# Fitting a minibinder to a thioredoxin-like protein

Exposed aromatic rings bordered by acidic side chains pose a double problem: a binder must cover the rings without stranding charges away from water. This site belonged to a thioredoxin-like fold domain-containing protein from Eubacteriales.

Target sequence: MKEILMMKLESCPYCHQALDMMEELKREQPEYKNIPVKMVNEDEDTELSESLDYWYVPTFYVDGKKLHEGVPTKEKIKKVFEGALKE

Starting minibinder: GLEEFRERVVAEARRAIYRFFVERLGSEEELERRMEFLKSEYPKIENELKRAVRRFFATRSAEELAKMSPGELRAAVERAFYGILEKILRAMQ

Structure prediction before any mutation:
Amino acid sequence: MKEILMMKLESCPYCHQALDMMEELKREQPEYKNIPVKMVNEDEDTELSESLDYWYVPTFYVDGKKLHEGVPTKEKIKKVFEGALKE
Amino acid sequence: GLEEFRERVVAEARRAIYRFFVERLGSEEELERRMEFLKSEYPKIENELKRAVRRFFATRSAEELAKMSPGELRAAVERAFYGILEKILRAMQ
């Protein structure tokens, strides 16, 4: 399984919603708990942020591939987890 | 949607960058002479634009962003760029 990279902003309500959805999904499908997630506040790592092509937060990458960008839904976040499991 | 909003922001940014440098360099001819330097700084300009969009979007839906007036968008873009463009101008002089 691959690591999920989540780009976020500290005060972004959509980013907080995505985190809540991830916790809900982990409770429903315990296998998601084993997927490593690296959460990066773009203000704390400008080099990484500038190396990536995203215009909205939250944005999720797996293996360098953007799987989701923008306003989250539980279904979209589930697809990010599934993408990480596929390798 | 978000893609149309991004395109509007990029268009406003191109116009703002052009106006900023022509006004401060004095002519289109002088801007042309500095164009290779400006091209080398374009990644910094684009990064600042992306950051401004992310901040603007953080609490708004794509639908709300699409409804911004042209004047609101221009003002937001100009504010986002002013600092980085000033630094680039100072560096070329």

The 93-residue binder initially laid helices 1 and 3 against target Trp55 and Tyr56, with basic side chains reaching target Glu42, Glu50 and Asp53. All structures and binding outcomes here were predicted by computer, with nothing measured. Each round made replacements in the current lead, the best design so far.

## Round 1: Phe57Thr/Ala58Met/Arg60Tyr

On binder helix 3, Phe57 rested against target Tyr56 and Ala58 against target Cys12, while loop residue Arg60 grazed target Tyr14. The variant scored above the start and became the current lead. Thr57 kept its partner, Tyr60 had none, and Met58 added target Leu9 and Ser11. Binder Arg55 gained a salt bridge to target Glu42. Broader coverage may have helped, but no replacement was tested alone.

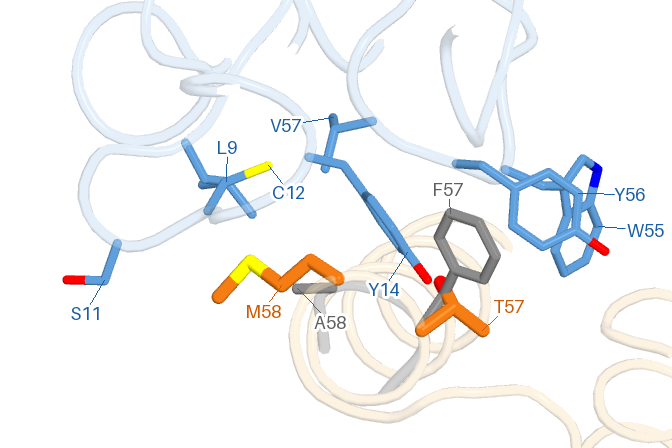
Ala58Met and Phe57Thr near target Leu9, Cys12 and Tyr56, with old side chains gray, new ones orange and target residues blue. In every panel, a dashed line is a polar contact in that particular model; some don't hold up in repeat predictions, and the text doesn't count them.

## Round 2: Glu3Asp/Ser61Ala

Binder Glu3, in helix 1, touched and hydrogen-bonded to target Tyr56; loop residue Ser61 brushed target Tyr14. This pair was expected to give a much weaker binder. Asp3, one carbon shorter, apparently fell out of reach. Ala61 kept its faint contact, though losing the hydroxyl could have affected the loop.

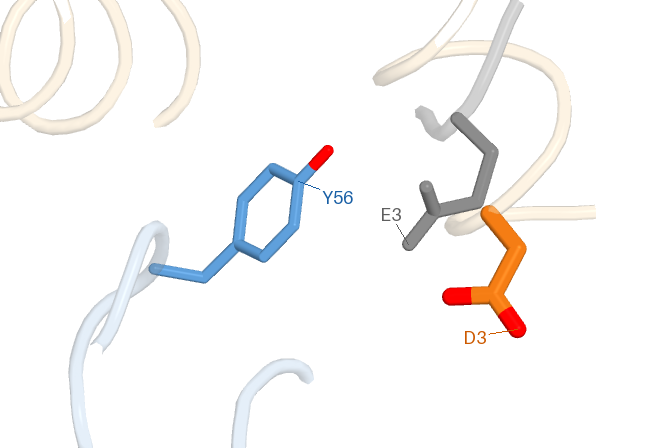
Glu3Asp beside target Tyr56.

## Round 3: Val10Asn/Lys50Ala/Ser61Val

Lys50, in binder helix 3, paired with target Asp53 and lay against Trp55. Binder Val10 and Ser61 skimmed target Trp55 and Tyr14, respectively. The design scored far below the current lead and had no reliable docked arrangement. Alanine's lack of both charge and reach was a plausible cause, although the other replacements could have contributed.

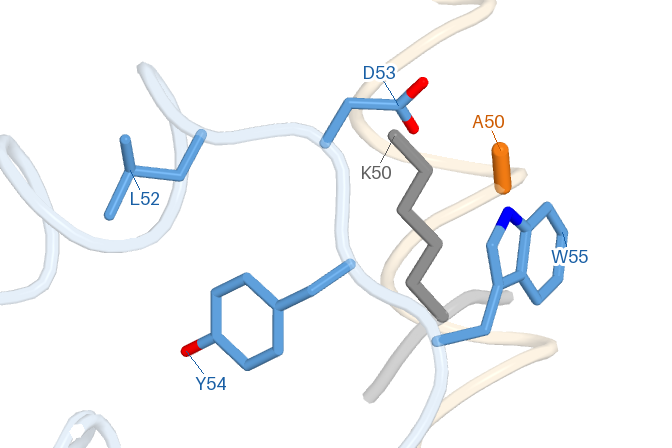
Lys50Ala, laid onto the earlier design's pose, near target Asp53 and Trp55.

## Round 4: Leu49Val/Arg54Lys/Arg55Met

In binder helix 3, Leu49 touched target Trp55. Binder Arg54 lay along target Tyr54, Trp55 and Tyr56, bonding to Glu42 and the Tyr54 backbone, while binder Arg55 met target Leu9, Glu42 and Asp43. Much weaker binding was predicted, and the binder's placement became uncertain. Lysine probably could not reproduce arginine's spread of hydrogen bonds, and methionine cannot form salt bridges.

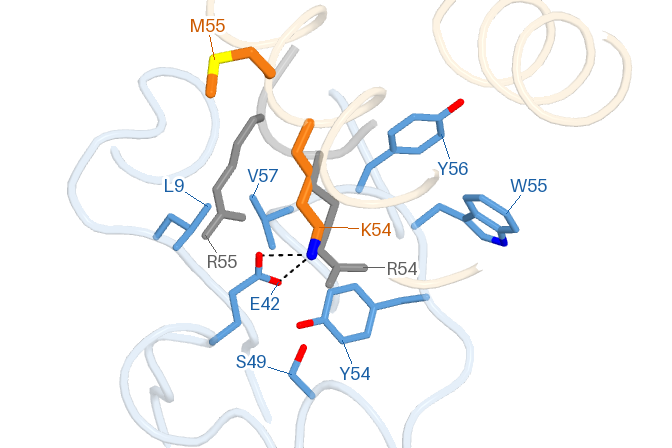
Arg54Lys and Arg55Met with target Leu9, Glu42 and Tyr54.

## Round 5: Arg51Lys/Met58Ser

Binder Arg51, in helix 3, formed a salt bridge with target Asp43, and binder Met58 covered target Leu9, Ser11 and Cys12. The variant fell far below the current lead. Lys51 scarcely reached the acids, Ser58 retained only Cys12, and binder Arg55 lost its bridge to target Glu42. Disrupted charge pairing was a possible explanation.

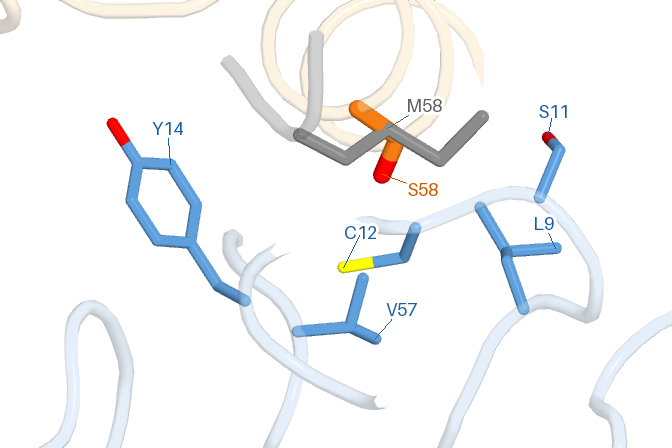
Met58Ser beside target Leu9, Ser11 and Cys12.

## Round 6: Arg6His/Ser61Met

Arg6, in binder helix 1, leaned on target Trp55, while binder Ser61 grazed target Tyr14. The result was expected to be a much weaker binder. Yet His6 kept Trp55 and hydrogen-bonded to target Tyr56, and Met61 settled against Tyr14. The contacts did not explain the loss.

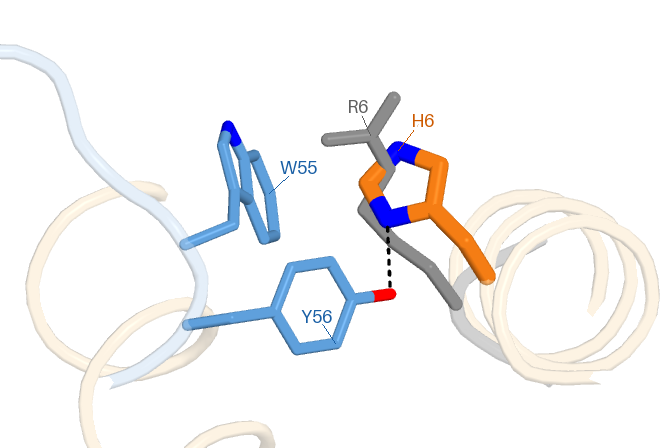
Arg6His with target Trp55 and Tyr56.

## Round 7: Met58Ser/Tyr60Arg

Binder Met58 still spanned target Leu9, Ser11 and Cys12, whereas binder Tyr60 had no lasting partner. This combination scored above the current lead and replaced it. Ser58 touched Leu9 and Cys12, the restored Arg60 brushed target Tyr14, and binder Arg55 lost target Leu9 and Glu42. These contacts offered no clear reason for the gain, but Ser58's success here cast suspicion on Arg51Lys in round 5.

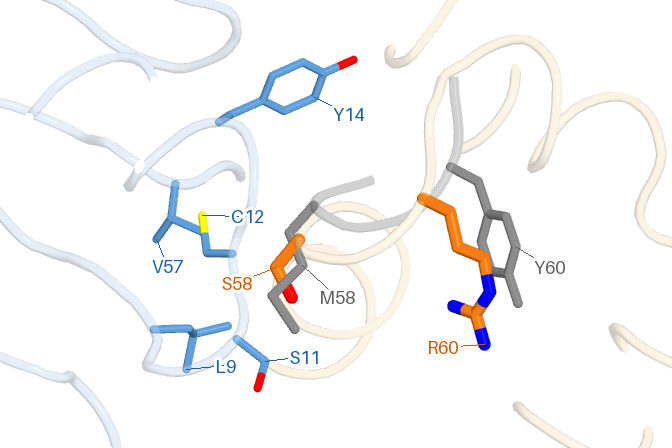
Met58Ser and Tyr60Arg near target Leu9, Cys12 and Tyr14.

## Round 8: Glu32Arg/Tyr42Arg/Thr57Phe

Binder Glu32, in helix 2, and loop residue Tyr42 made no consistent target contact; binder Thr57 touched target Tyr56. The design scored far lower than the current lead. Neither arginine engaged the target, while Phe57 reached both Tyr56 and Tyr14. Together with round 1, this suggested that a small side chain suited position 57, though indirect effects from the arginines remained possible.

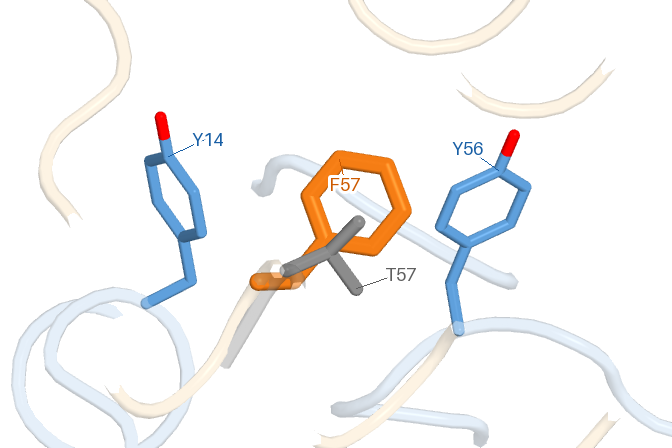
Thr57Phe beside target Tyr14 and Tyr56.

## Round 9: Leu2Met/Arg54His/Ser58Phe

Binder Leu2, in helix 1, met target Tyr56 through packing and a backbone hydrogen bond. Binder Arg54 linked the target's aromatic stretch to its Glu42 and Ser49, and binder Ser58 touched target Leu9 and Cys12. A far weaker binder was expected, and no dependable complex emerged. Histidine, shorter and mostly neutral, probably could not sustain arginine's network; phenylalanine may also have crowded the site.

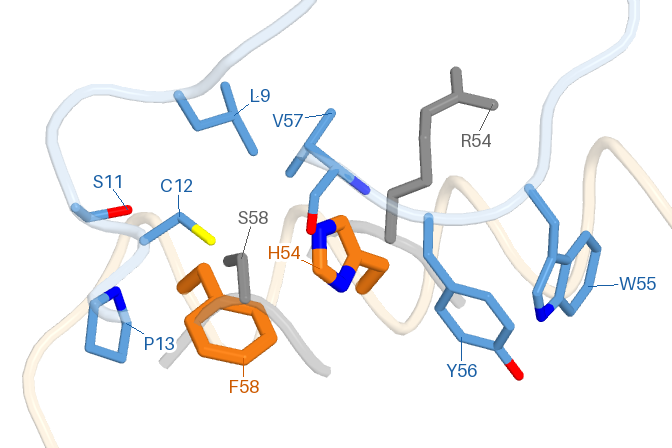
Arg54His and Ser58Phe near target Cys12, Trp55 and Tyr56.

## Round 10: Leu49Val/Val53Glu/Thr57Tyr

Along binder helix 3, Leu49 touched target Trp55, Thr57 touched target Tyr56, and Val53 touched both. The variant scored far below the current lead and could not be placed with confidence. Burying glutamate against aromatic rings was a likely cost, perhaps compounded by less reach at 49 and more bulk at 57.

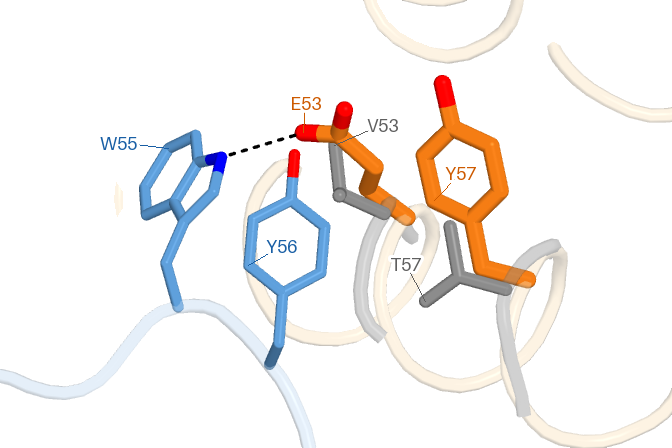
Val53Glu and Thr57Tyr with target Trp55 and Tyr56.

## Round 11: Leu2Ile/Ser40Arg

Binder Leu2 held target Tyr56, while Ser40 in binder helix 2 had no regular target partner. This design was expected to be a weaker binder. Arg40 found no partner either, and Ile2 kept the packing but lost the backbone hydrogen bond. Branching closer to the backbone may have altered the helix tip.

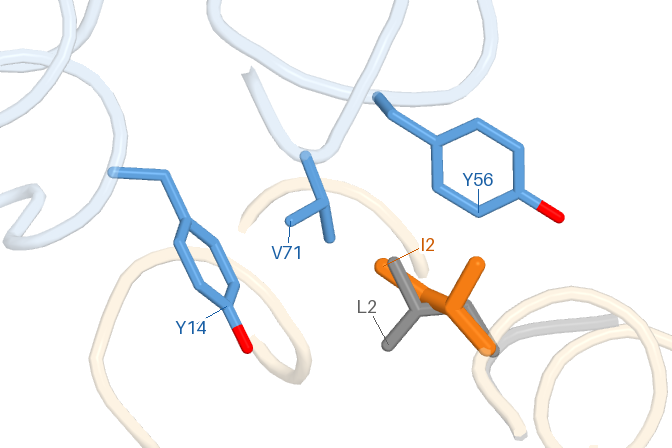
Leu2Ile near target Tyr14, Tyr56 and Val71.

## Round 12: Arg24Lys/Glu32Arg/Ser58Ala

Binder Arg24 and Glu32, in helices 1 and 2, lacked stable target contacts; binder Ser58 touched target Leu9 and Cys12. The variant scored about level with the current lead, which was retained. Lys24 and Arg32 stayed unengaged, and Ala58 kept only Cys12. The serine hydroxyl seemed dispensable, and Glu32Arg now looked an unlikely cause of round 8's drop.

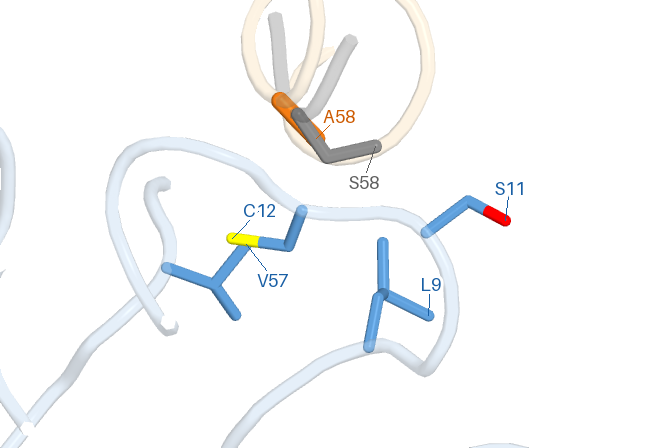
Ser58Ala beside target Leu9 and Cys12.

## Round 13: Glu3Ala/Arg6Leu/Arg54Met

Binder Glu3 hydrogen-bonded to target Tyr56, binder Arg6 covered target Trp55 and Tyr56, and binder Arg54 bonded to target Glu42, Ser49 and Tyr54. Predicted binding was much weaker, with no trustworthy orientation. All three new side chains were nonpolar, so lost hydrogen bonds and charge pairing were probably responsible.

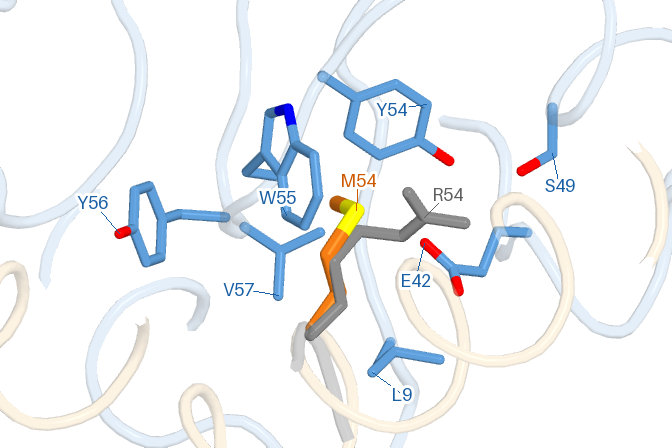
Arg54Met, laid onto the earlier design's pose, near target Glu42, Ser49 and Tyr54.

## Round 14: Asn47Arg/Lys50Ile

In binder helix 3, Asn47 rested against target Glu50, and Lys50 engaged target Asp53 and Trp55. The pair scored far below the current lead, leaving the binding geometry unresolved. As in round 3, removing the charge facing Asp53 was a plausible cause, though neither round isolated it.

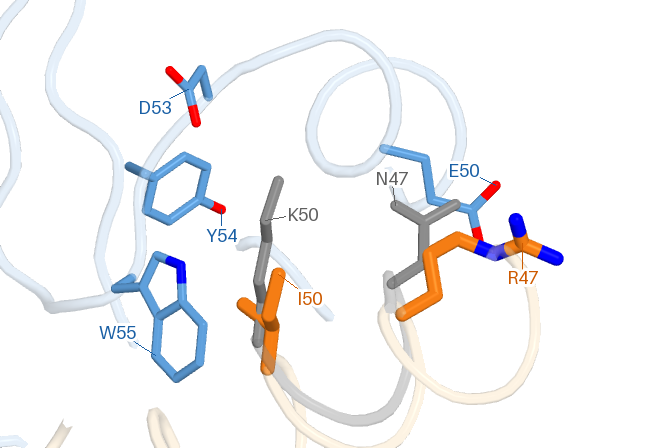
Lys50Ile and Asn47Arg with target Glu50, Asp53 and Trp55.

## Round 15: Glu46Tyr/Thr59Ser

At opposite ends of binder helix 3, Glu46 grazed target Trp55 and Thr59 touched target Ser11. The variant was expected to be a stronger binder and became the current lead. Tyr46 lay against Trp55 and hydrogen-bonded to target Asp53, while Ser59 had no persistent contact. Binder helix 1 also changed partners, with Glu3 reaching target Thr73 and Lys74, and Arg6 leaving target Trp55 for Gln17. Tyrosine plausibly suited this aromatic, acidic patch better than glutamate, but its contribution was not isolated.

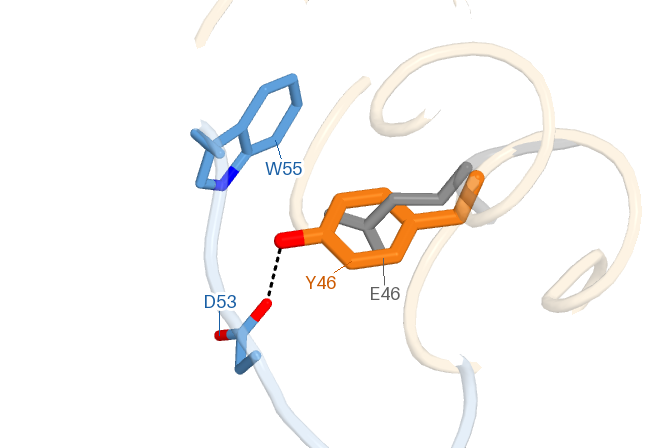
Glu46Tyr beside target Asp53 and Trp55.

## Round 16: Val10Ala/Arg14Glu/Ser58Ala

In binder helix 1, Val10 now touched target Tyr14 and Val71, and Arg14 touched target Tyr56; binder Ser58 met target Cys12. The design scored below the current lead. Ala58 kept Cys12, but Ala10 and Glu14 lost their partners. Given round 12, the helix 1 replacements were the likelier cause.

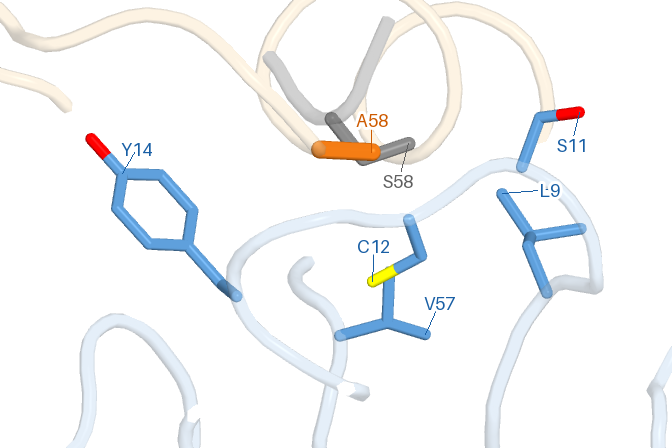
Ser58Ala near target Leu9, Cys12 and Tyr14.

## The resulting design

The best design came from round 15 and carried Glu46Tyr/Phe57Thr/Ala58Ser/Thr59Ser. It scored far above the start, with a confidently predicted interface.

Final sequence: GLEEFRERVVAEARRAIYRFFVERLGSEEELERRMEFLKSEYPKIYNELKRAVRRFTSSRSAEELAKMSPGELRAAVERAFYGILEKILRAMQ

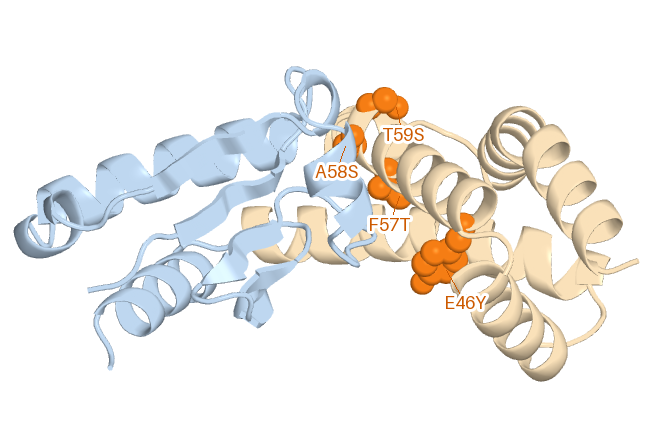
The final complex, with the target pale blue, the binder pale orange and side chains that differ from the start as orange spheres.

## What this target wants from a binder

The predictions favored a helix that covered target Trp55 and Tyr56 while satisfying the surrounding acids. Binder Leu49 and Val53 supplied nonpolar cover. Binder Tyr46 and Lys50 each combined ring packing with a polar bond to target Asp53, and binder Arg54 joined the rings to target Glu42 and Ser49. Small side chains were favored at binder position 57 and sufficient at 58, while Val10 and Arg14 appeared to add support from helix 1.

Because replacements came in groups, the cautions remained inferences. The predictions disfavored designs that replaced binder Arg54, even with lysine, removed the charge at 50, put an acid at 53, returned an aromatic ring to 57, shortened Glu3 or Leu49, or replaced Ser61. Overall, they favored nonpolar contact over the rings, bordered by side chains able both to pack and to donate hydrogen bonds.